# Mutating a minibinder against a YbjN domain-containing protein

The target is a YbjN domain-containing protein from Enterobacteriaceae.

Target sequence: MINLDSLKIEEIKKLLAENNIEIIDGNSDPEEIEIKNKYDDEENFSIYIKADAEHNSLRIYGMSLFLISCKKNNLSDNEKIEVVNMMNIGSSVIKYSVIANSTLSFEYGIPLSGQISNEHLLHVIDFVLNEVAVLGGIFDQFLKIVRKLKK

Starting binder sequence: SSAELRRLLDDRLGGDRDSLVDAFIRYLARNKDDIDSADVAFFLRIFFGPARRFDYREFLATRGRSRAARARVRRGRRARWRRVFDRILAVLS

The two are predicted to dock like this:
Amino acid sequence: MINLDSLKIEEIKKLLAENNIEIIDGNSDPEEIEIKNKYDDEENFSIYIKADAEHNSLRIYGMSLFLISCKKNNLSDNEKIEVVNMMNIGSSVIKYSVIANSTLSFEYGIPLSGQISNEHLLHVIDFVLNEVAVLGGIFDQFLKIVRKLKK
Amino acid sequence: SSAELRRLLDDRLGGDRDSLVDAFIRYLARNKDDIDSADVAFFLRIFFGPARRFDYREFLATRGRSRAARARVRRGRRARWRRVFDRILAVLS
Repeated sequence: MINLDSLKIEEIKKLLAENNIEIIDGNSDPEEIEIKNKYDDEENFSIYIKADAEHNSLRIYGMSLFLISCKKNNLSDNEKIEVVNMMNIGSSVIKYSVIANSTLSFEYGIPLSGQISNEHLLHVIDFVLNEVAVLGGIFDQFLKIVRKLKK
Repeated sequence: SSAELRRLLDDRLGGDRDSLVDAFIRYLARNKDDIDSADVAFFLRIFFGPARRFDYREFLATRGRSRAARARVRRGRRARWRRVFDRILAVLS
């Protein structure tokens, strides 16, 4: 059991290590873990897990998947908003956003209250990885639809 | 016509994803000249909700499999979605 009321990021690091999930040391934030997706040759991206007291949440988030697609396709700010809206409609629990510097991001948050099982946390991490990889992998198709309907 | 699309998709919620997708594609083909940007979010809400249900079933069915096996299923899901969107784009072209 993980007690979210008193969560320590070291508990999550230990859980990931016990399950043979390689983490990358996050030098700038001791409350943040980085995990790379190593099974997706088309999309190589990271997930970050942060115990974020300012947002009272355990955050699972990332950005790098969308940086490459945004540069490759030369998206306008309006196009970024429209694609994000389509991705949010296609998602049940993951929030997609345009954040600072017009960067597209994904995020899933768990309130820092109550308890969750170790198994549940592992399933949530796996779920975020799978859903971001699928929806992120069809980003260009979302954009093509947005651009086609504008004409 | 939103009622028509909802009925078409509701009739296929107990079936498979291919049947749902085919119904959606036929609807688009019949109505493509009337579709505008205001309808995009409506199409996505009506189509993706039911279609995501099949995706979640596939995700849940991979529990207990190796990481490599789950990655293969994920790649297959991506490929199928790319084909679905390519069909949508072809109808709208």

All structures and binding effects described here are computed rather than measured, and may be mistaken.

## Trial 1: F48N+R52S

F48N+R52S is predicted to be neutral relative to the starting binder, which remains the reference. Binder Asn48 loses phenylalanine's packing against target Phe142 but hydrogen-bonds to the backbone of target Gly90. This may replace the bond that binder Ser52 no longer makes.

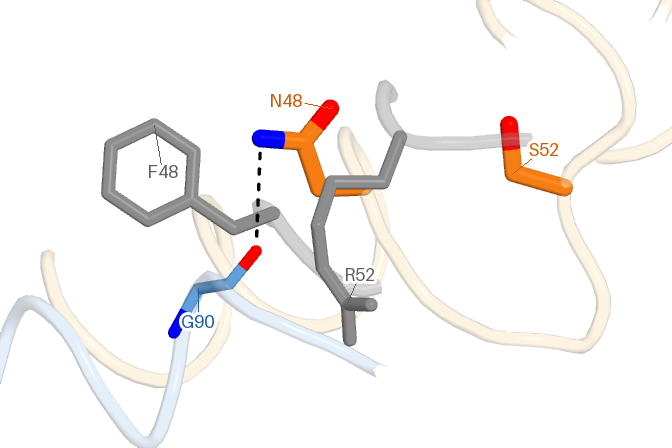
F48N+R52S near target Gly90, with the old binder overlaid on the new pose, old side chains gray, new ones orange and target residues blue. The close-ups each come from a single predicted structure, whose polar contacts are dashed; the description keeps to bonds found in a majority of the models.

## Trial 2: R82N+S93T

R82N+S93T is also predicted to be neutral. Binder Asn82 retains arginine's hydrogen bond to the target Gly137 backbone but loses the salt bridge with target Glu42, suggesting that this charge pair is dispensable. Binder Thr93 rests more closely against target Lys148.

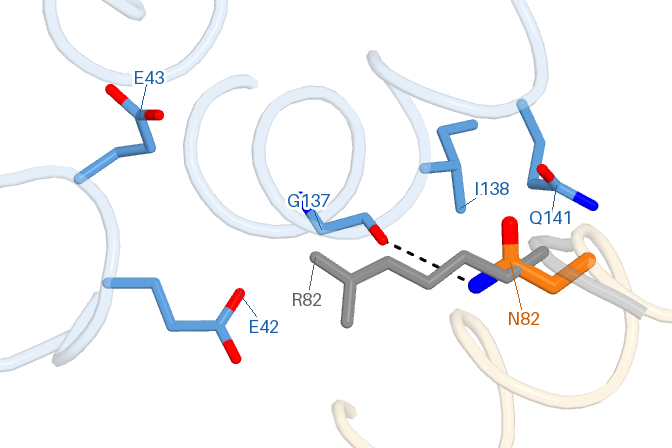
R82N beside target Glu42, Gly137, Ile138 and Gln141.

## Trial 3: A41Q+R67E+R74K

The predicted effect of A41Q+R67E+R74K is deleterious. Binder Gln41 gains packing against target Met86 and Ile89, but Glu67 loses its contact with target Tyr39. Binder Lys74 leaves target Asn130 and Ala133 to bond with the target Lys38 backbone. The losses may outweigh the gain.

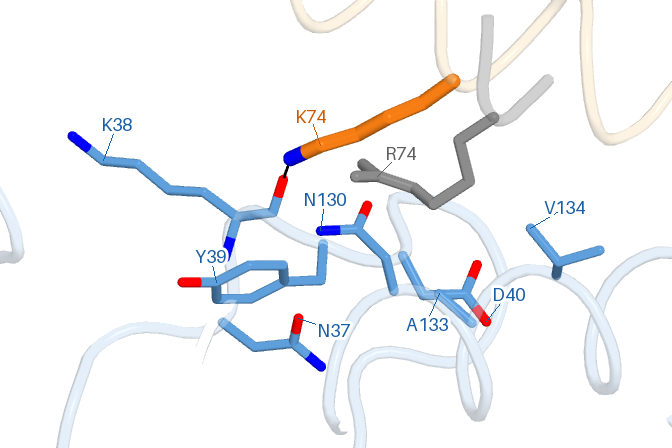
R74K with target Lys38, Tyr39, Asn130 and Ala133.

## Trial 4: Y56Q+R82A+L89H

Y56Q+R82A+L89H is predicted to be deleterious. Binder Gln56 loses tyrosine's hydrogen bonds to target Ser92 and only grazes target Phe127. Binder Ala82 cannot sustain arginine's interactions with target Glu42 and Gly137, and the more polar His89 leaves hydrophobic target Ile145. Any of these could contribute.

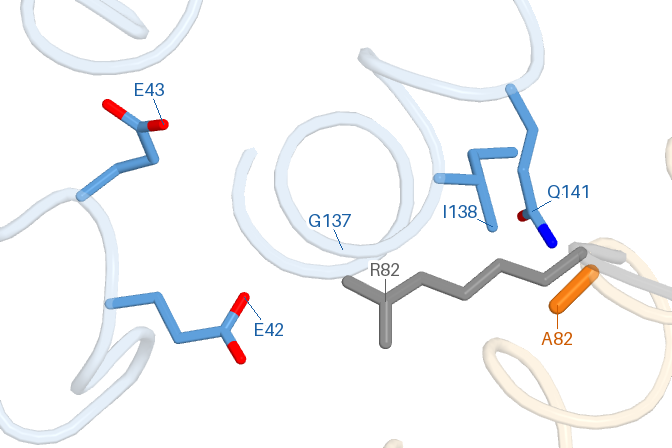
R82A near target Glu42, Gly137 and Gln141.

## Trial 5: Y56R+A68E+R78Q

Together, Y56R+A68E+R78Q are predicted to be neutral. The pose shifts, and neither binder Arg56 nor Glu68 holds a stable contact. Binder Gln78 exchanges salt bridges with target Asp40 and Glu42 for a hydrogen bond to the target Ala133 backbone. Tyr56 thus appears replaceable, at least in this combination.

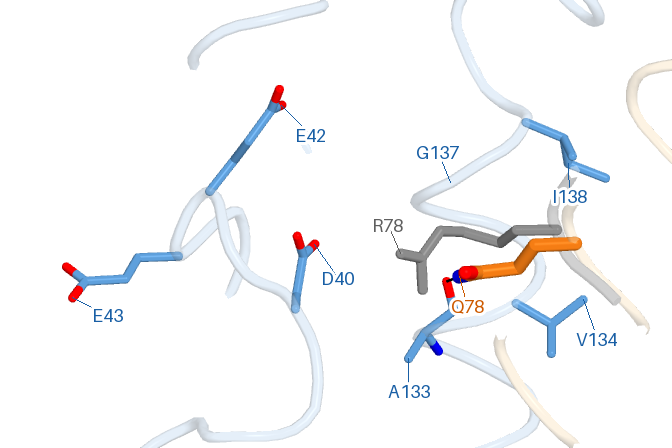
R78Q with target Asp40, Glu42, Ala133 and Val134.

## Trial 6: S37L+A41Q+R78Q

S37L+A41Q+R78Q is predicted to be beneficial and becomes the reference. Binder Ser37 and Ala41 scarcely reach the target, whereas Leu37 covers target Val146 and Leu149, and Gln41 lies against target Ile89. Binder Gln78 again bonds to the target Ala133 backbone. Burying more hydrophobic surface plausibly explains the gain, although no mutation is tested alone.

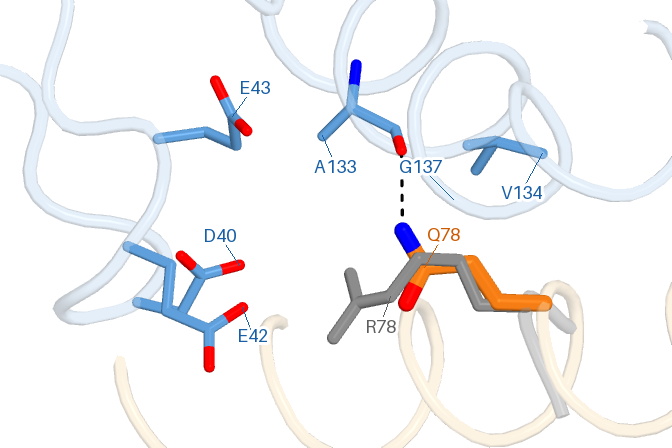
R78Q among target Asp40, Glu42, Ala133, Val134 and Gly137.

## Trial 7: R77M+I88L+L89Q

For R77M+I88L+L89Q, the prediction is deleterious. Binder Met77 still touches target Val134 but cannot form arginine's salt bridge with target Glu131. Binder Leu88 gains contact with target Ile145, while Gln89 largely withdraws from target Gln141, Lys144 and Ile145. As in trial 4, a polar replacement for binder Leu89 seems poorly suited to this patch.

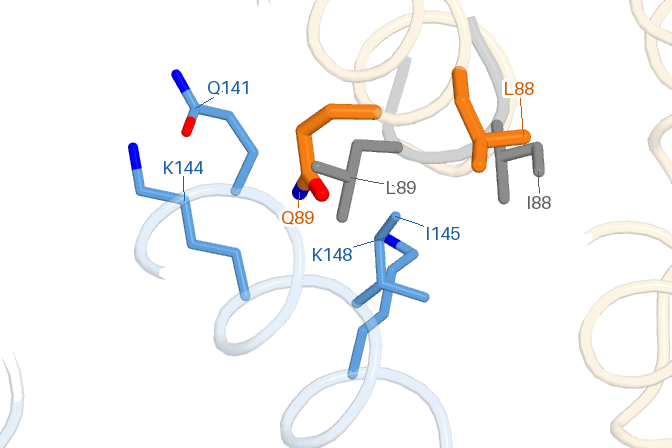
I88L+L89Q beside target Gln141, Lys144, Ile145 and Lys148.

## Trial 8: Q41E+L60G

Q41E+L60G is predicted to be deleterious. Binder Glu41 stays against target Ile89 and adds a hydrogen bond to target Asn85, while position 60 has no stable contact before or after. These contacts do not explain the result. Glycine may destabilize the binder helix, or the new charge may be unfavorable.

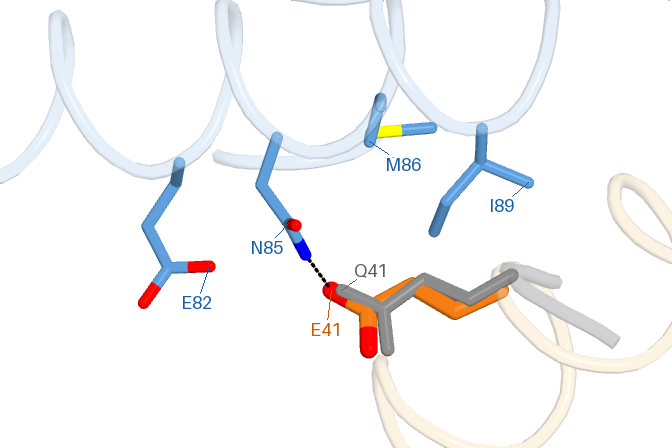
Q41E near target Glu82, Asn85, Met86 and Ile89.

## Trial 9: R53M+R63Y+Q78F

R53M+R63Y+Q78F is predicted to be strongly deleterious, and the complex cannot be modelled reliably. In the reference, binder Arg53 has no stable contact, Arg63 pairs with target Glu119, and Gln78 bonds to the target Ala133 backbone. Tyrosine cannot form that salt bridge, and phenylalanine lacks a hydrogen-bonding side chain, so either could be responsible.

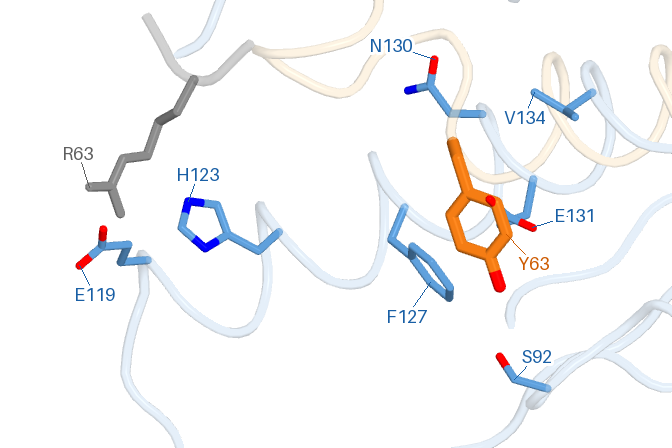
R63Y overlaid on the earlier design's pose, with target Glu119, His123 and Phe127.

## Trial 10: R45I+R67I+L92G

The combination R45I+R67I+L92G is predicted to be deleterious. Binder Ile45 gains packing against target Ile89, but Ile67 loses arginine's hydrogen bond to the target Asn20 backbone. Binder Gly92 gives up leucine's contact with target Leu149, probably uncovering hydrophobic surface and perhaps fraying the end of the binder helix.

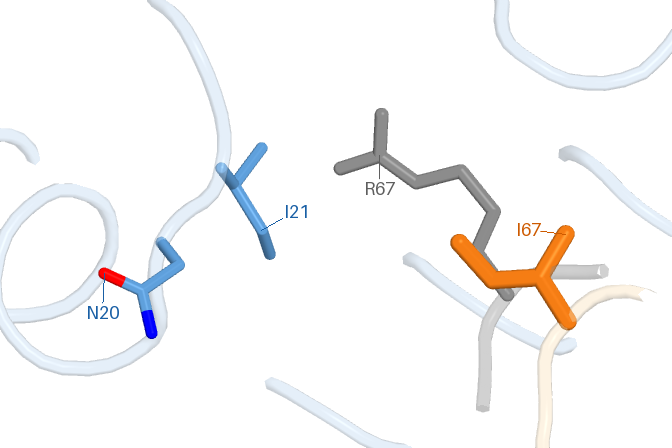
R67I near target Asn20 and Ile21.

## Trial 11: R63A+R74K+R77Q

A strongly deleterious effect is predicted for R63A+R74K+R77Q, with no dependable binding pose. In the reference, binder Arg63 and Arg77 form salt bridges with target Glu119 and Glu131, respectively, while binder Arg74 lies across target Tyr39, Asn130, Ala133 and Val134. Replacing these arginines together may remove too much support from this region.

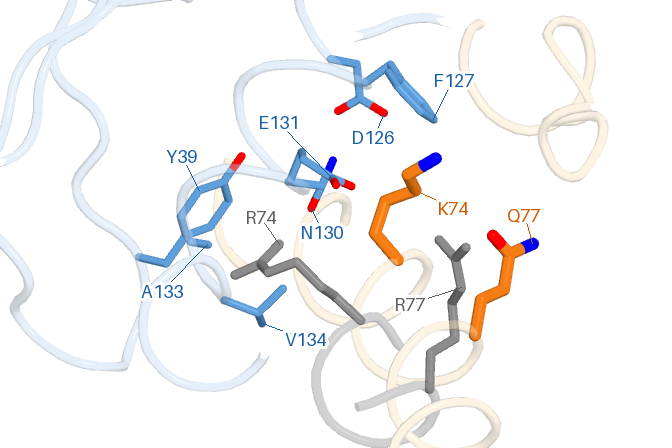
R74K+R77Q with target Tyr39, Asn130, Glu131, Ala133 and Val134.

## Trial 12: D36T+L44V

D36T+L44V is predicted to be beneficial and is carried forward in a new reference. Binder Thr36, like the aspartate before it, only brushes target Leu149. Binder Val44 keeps leucine's contacts with target Met86 and Phe142 and adds target Ile89. The smaller side chain may let the helix settle closer, since binder Gln41 now reaches target Met86 and Phe48 reaches target Ile138. A contribution from D36T remains possible.

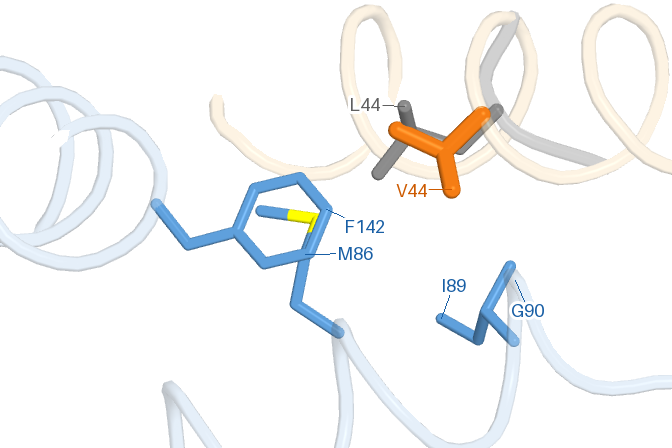
L44V among target Met86, Ile89, Gly90 and Phe142.

## Trial 13: R45M+W81F

R45M+W81F is predicted to be neutral. Binder Met45 sits more closely against target Ile89 than arginine does, and Phe81 preserves tryptophan's contact with target Val134. The smaller aromatic ring appears sufficient here.

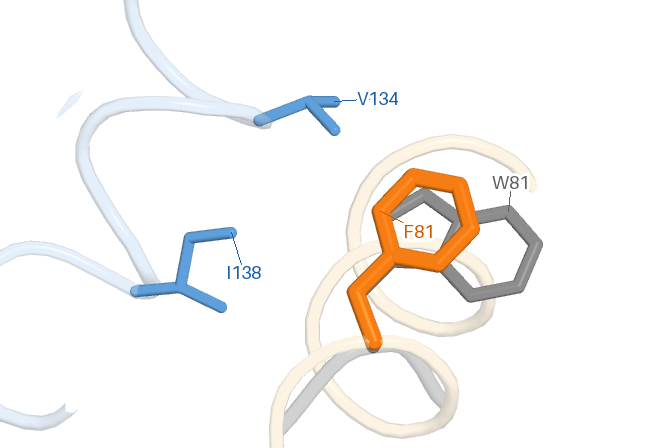
W81F beside target Val134 and Ile138.

## Trial 14: Q41A+Q78Y

Q41A+Q78Y is predicted to be strongly deleterious, leaving the pose uncertain. The mutations remove binder Gln41, which covers target Met86 and Ile89, and Gln78, which fits against target Ala133, Val134 and Gly137. The starting binder accommodates Ala41, so suspicion falls on position 78. As in trial 9, a rigid ring may fit poorly where flexible arginine and glutamine are tolerated.

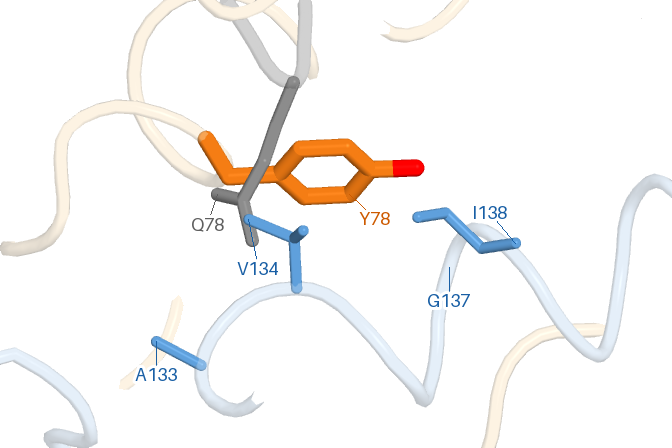
Q78Y near target Ala133, Val134, Gly137 and Ile138.

## Trial 15: R67E+R77Q

R67E+R77Q is predicted to be beneficial and becomes the reference. Binder Glu67 loses arginine's marginal contact with target Asn20 and Ile21. Binder Gln77 trades the salt bridge with target Glu131 for a hydrogen bond to target Asn130, whose backbone also gains a bond from binder Arg52. This polar network may account for the improvement. Both mutations occur in earlier deleterious combinations, suggesting that their partners, which include R74K each time, or the different background matter.

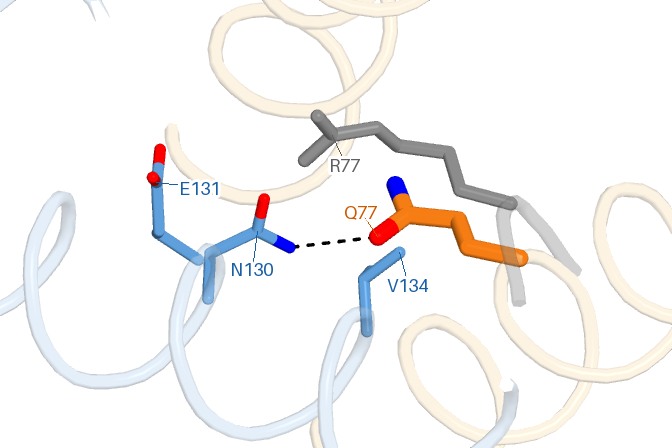
R77Q with target Asn130, Glu131 and Val134.

## What this target favors

The best design carries D36T+S37L+A41Q+L44V+R67E+R77Q+R78Q. It is predicted to be a large improvement on the starting binder, with a confidently modelled interface.

Final binder sequence: SSAELRRLLDDRLGGDRDSLVDAFIRYLARNKDDITLADVQFFVRIFFGPARRFDYREFLATRGRSEAARARVRRGQQARWRRVFDRILAVLS

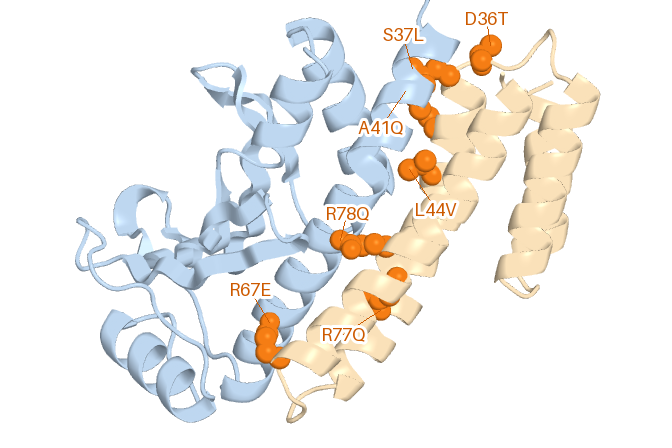
The final complex, with the target pale blue, the binder pale orange and side chains that differ from the start as orange spheres.

The predictions favor broad nonpolar coverage of the target's helices. Binder Leu37, Val40, Leu89 and Leu92 supply aliphatic side chains to the patch around target Ile145, Val146 and Leu149. Compact Val44 and the longer Gln41 cover target Met86 and Ile89 between them. Aromatic binder Phe48 and Phe85 meet target Ile138, while either tryptophan or phenylalanine at binder position 81 serves target Val134.

Alongside this surface, the predictions favor flexible hydrogen-bonding side chains: binder Gln77 and Arg52 at target Asn130, and Gln78 at the target Ala133 backbone. Binder Arg63 and Arg70 pair with target Asp126, and Arg74 bonds to target Asn37. Salt bridges with target Asp40, Glu42 and Glu131 appear dispensable.

The predictions disfavor combinations that place an aromatic ring at binder position 78, a polar residue at 89 or glycine at 60 or 92, and those that replace Arg63 or Arg74. Because every trial combines mutations, each of these preferences remains an inference.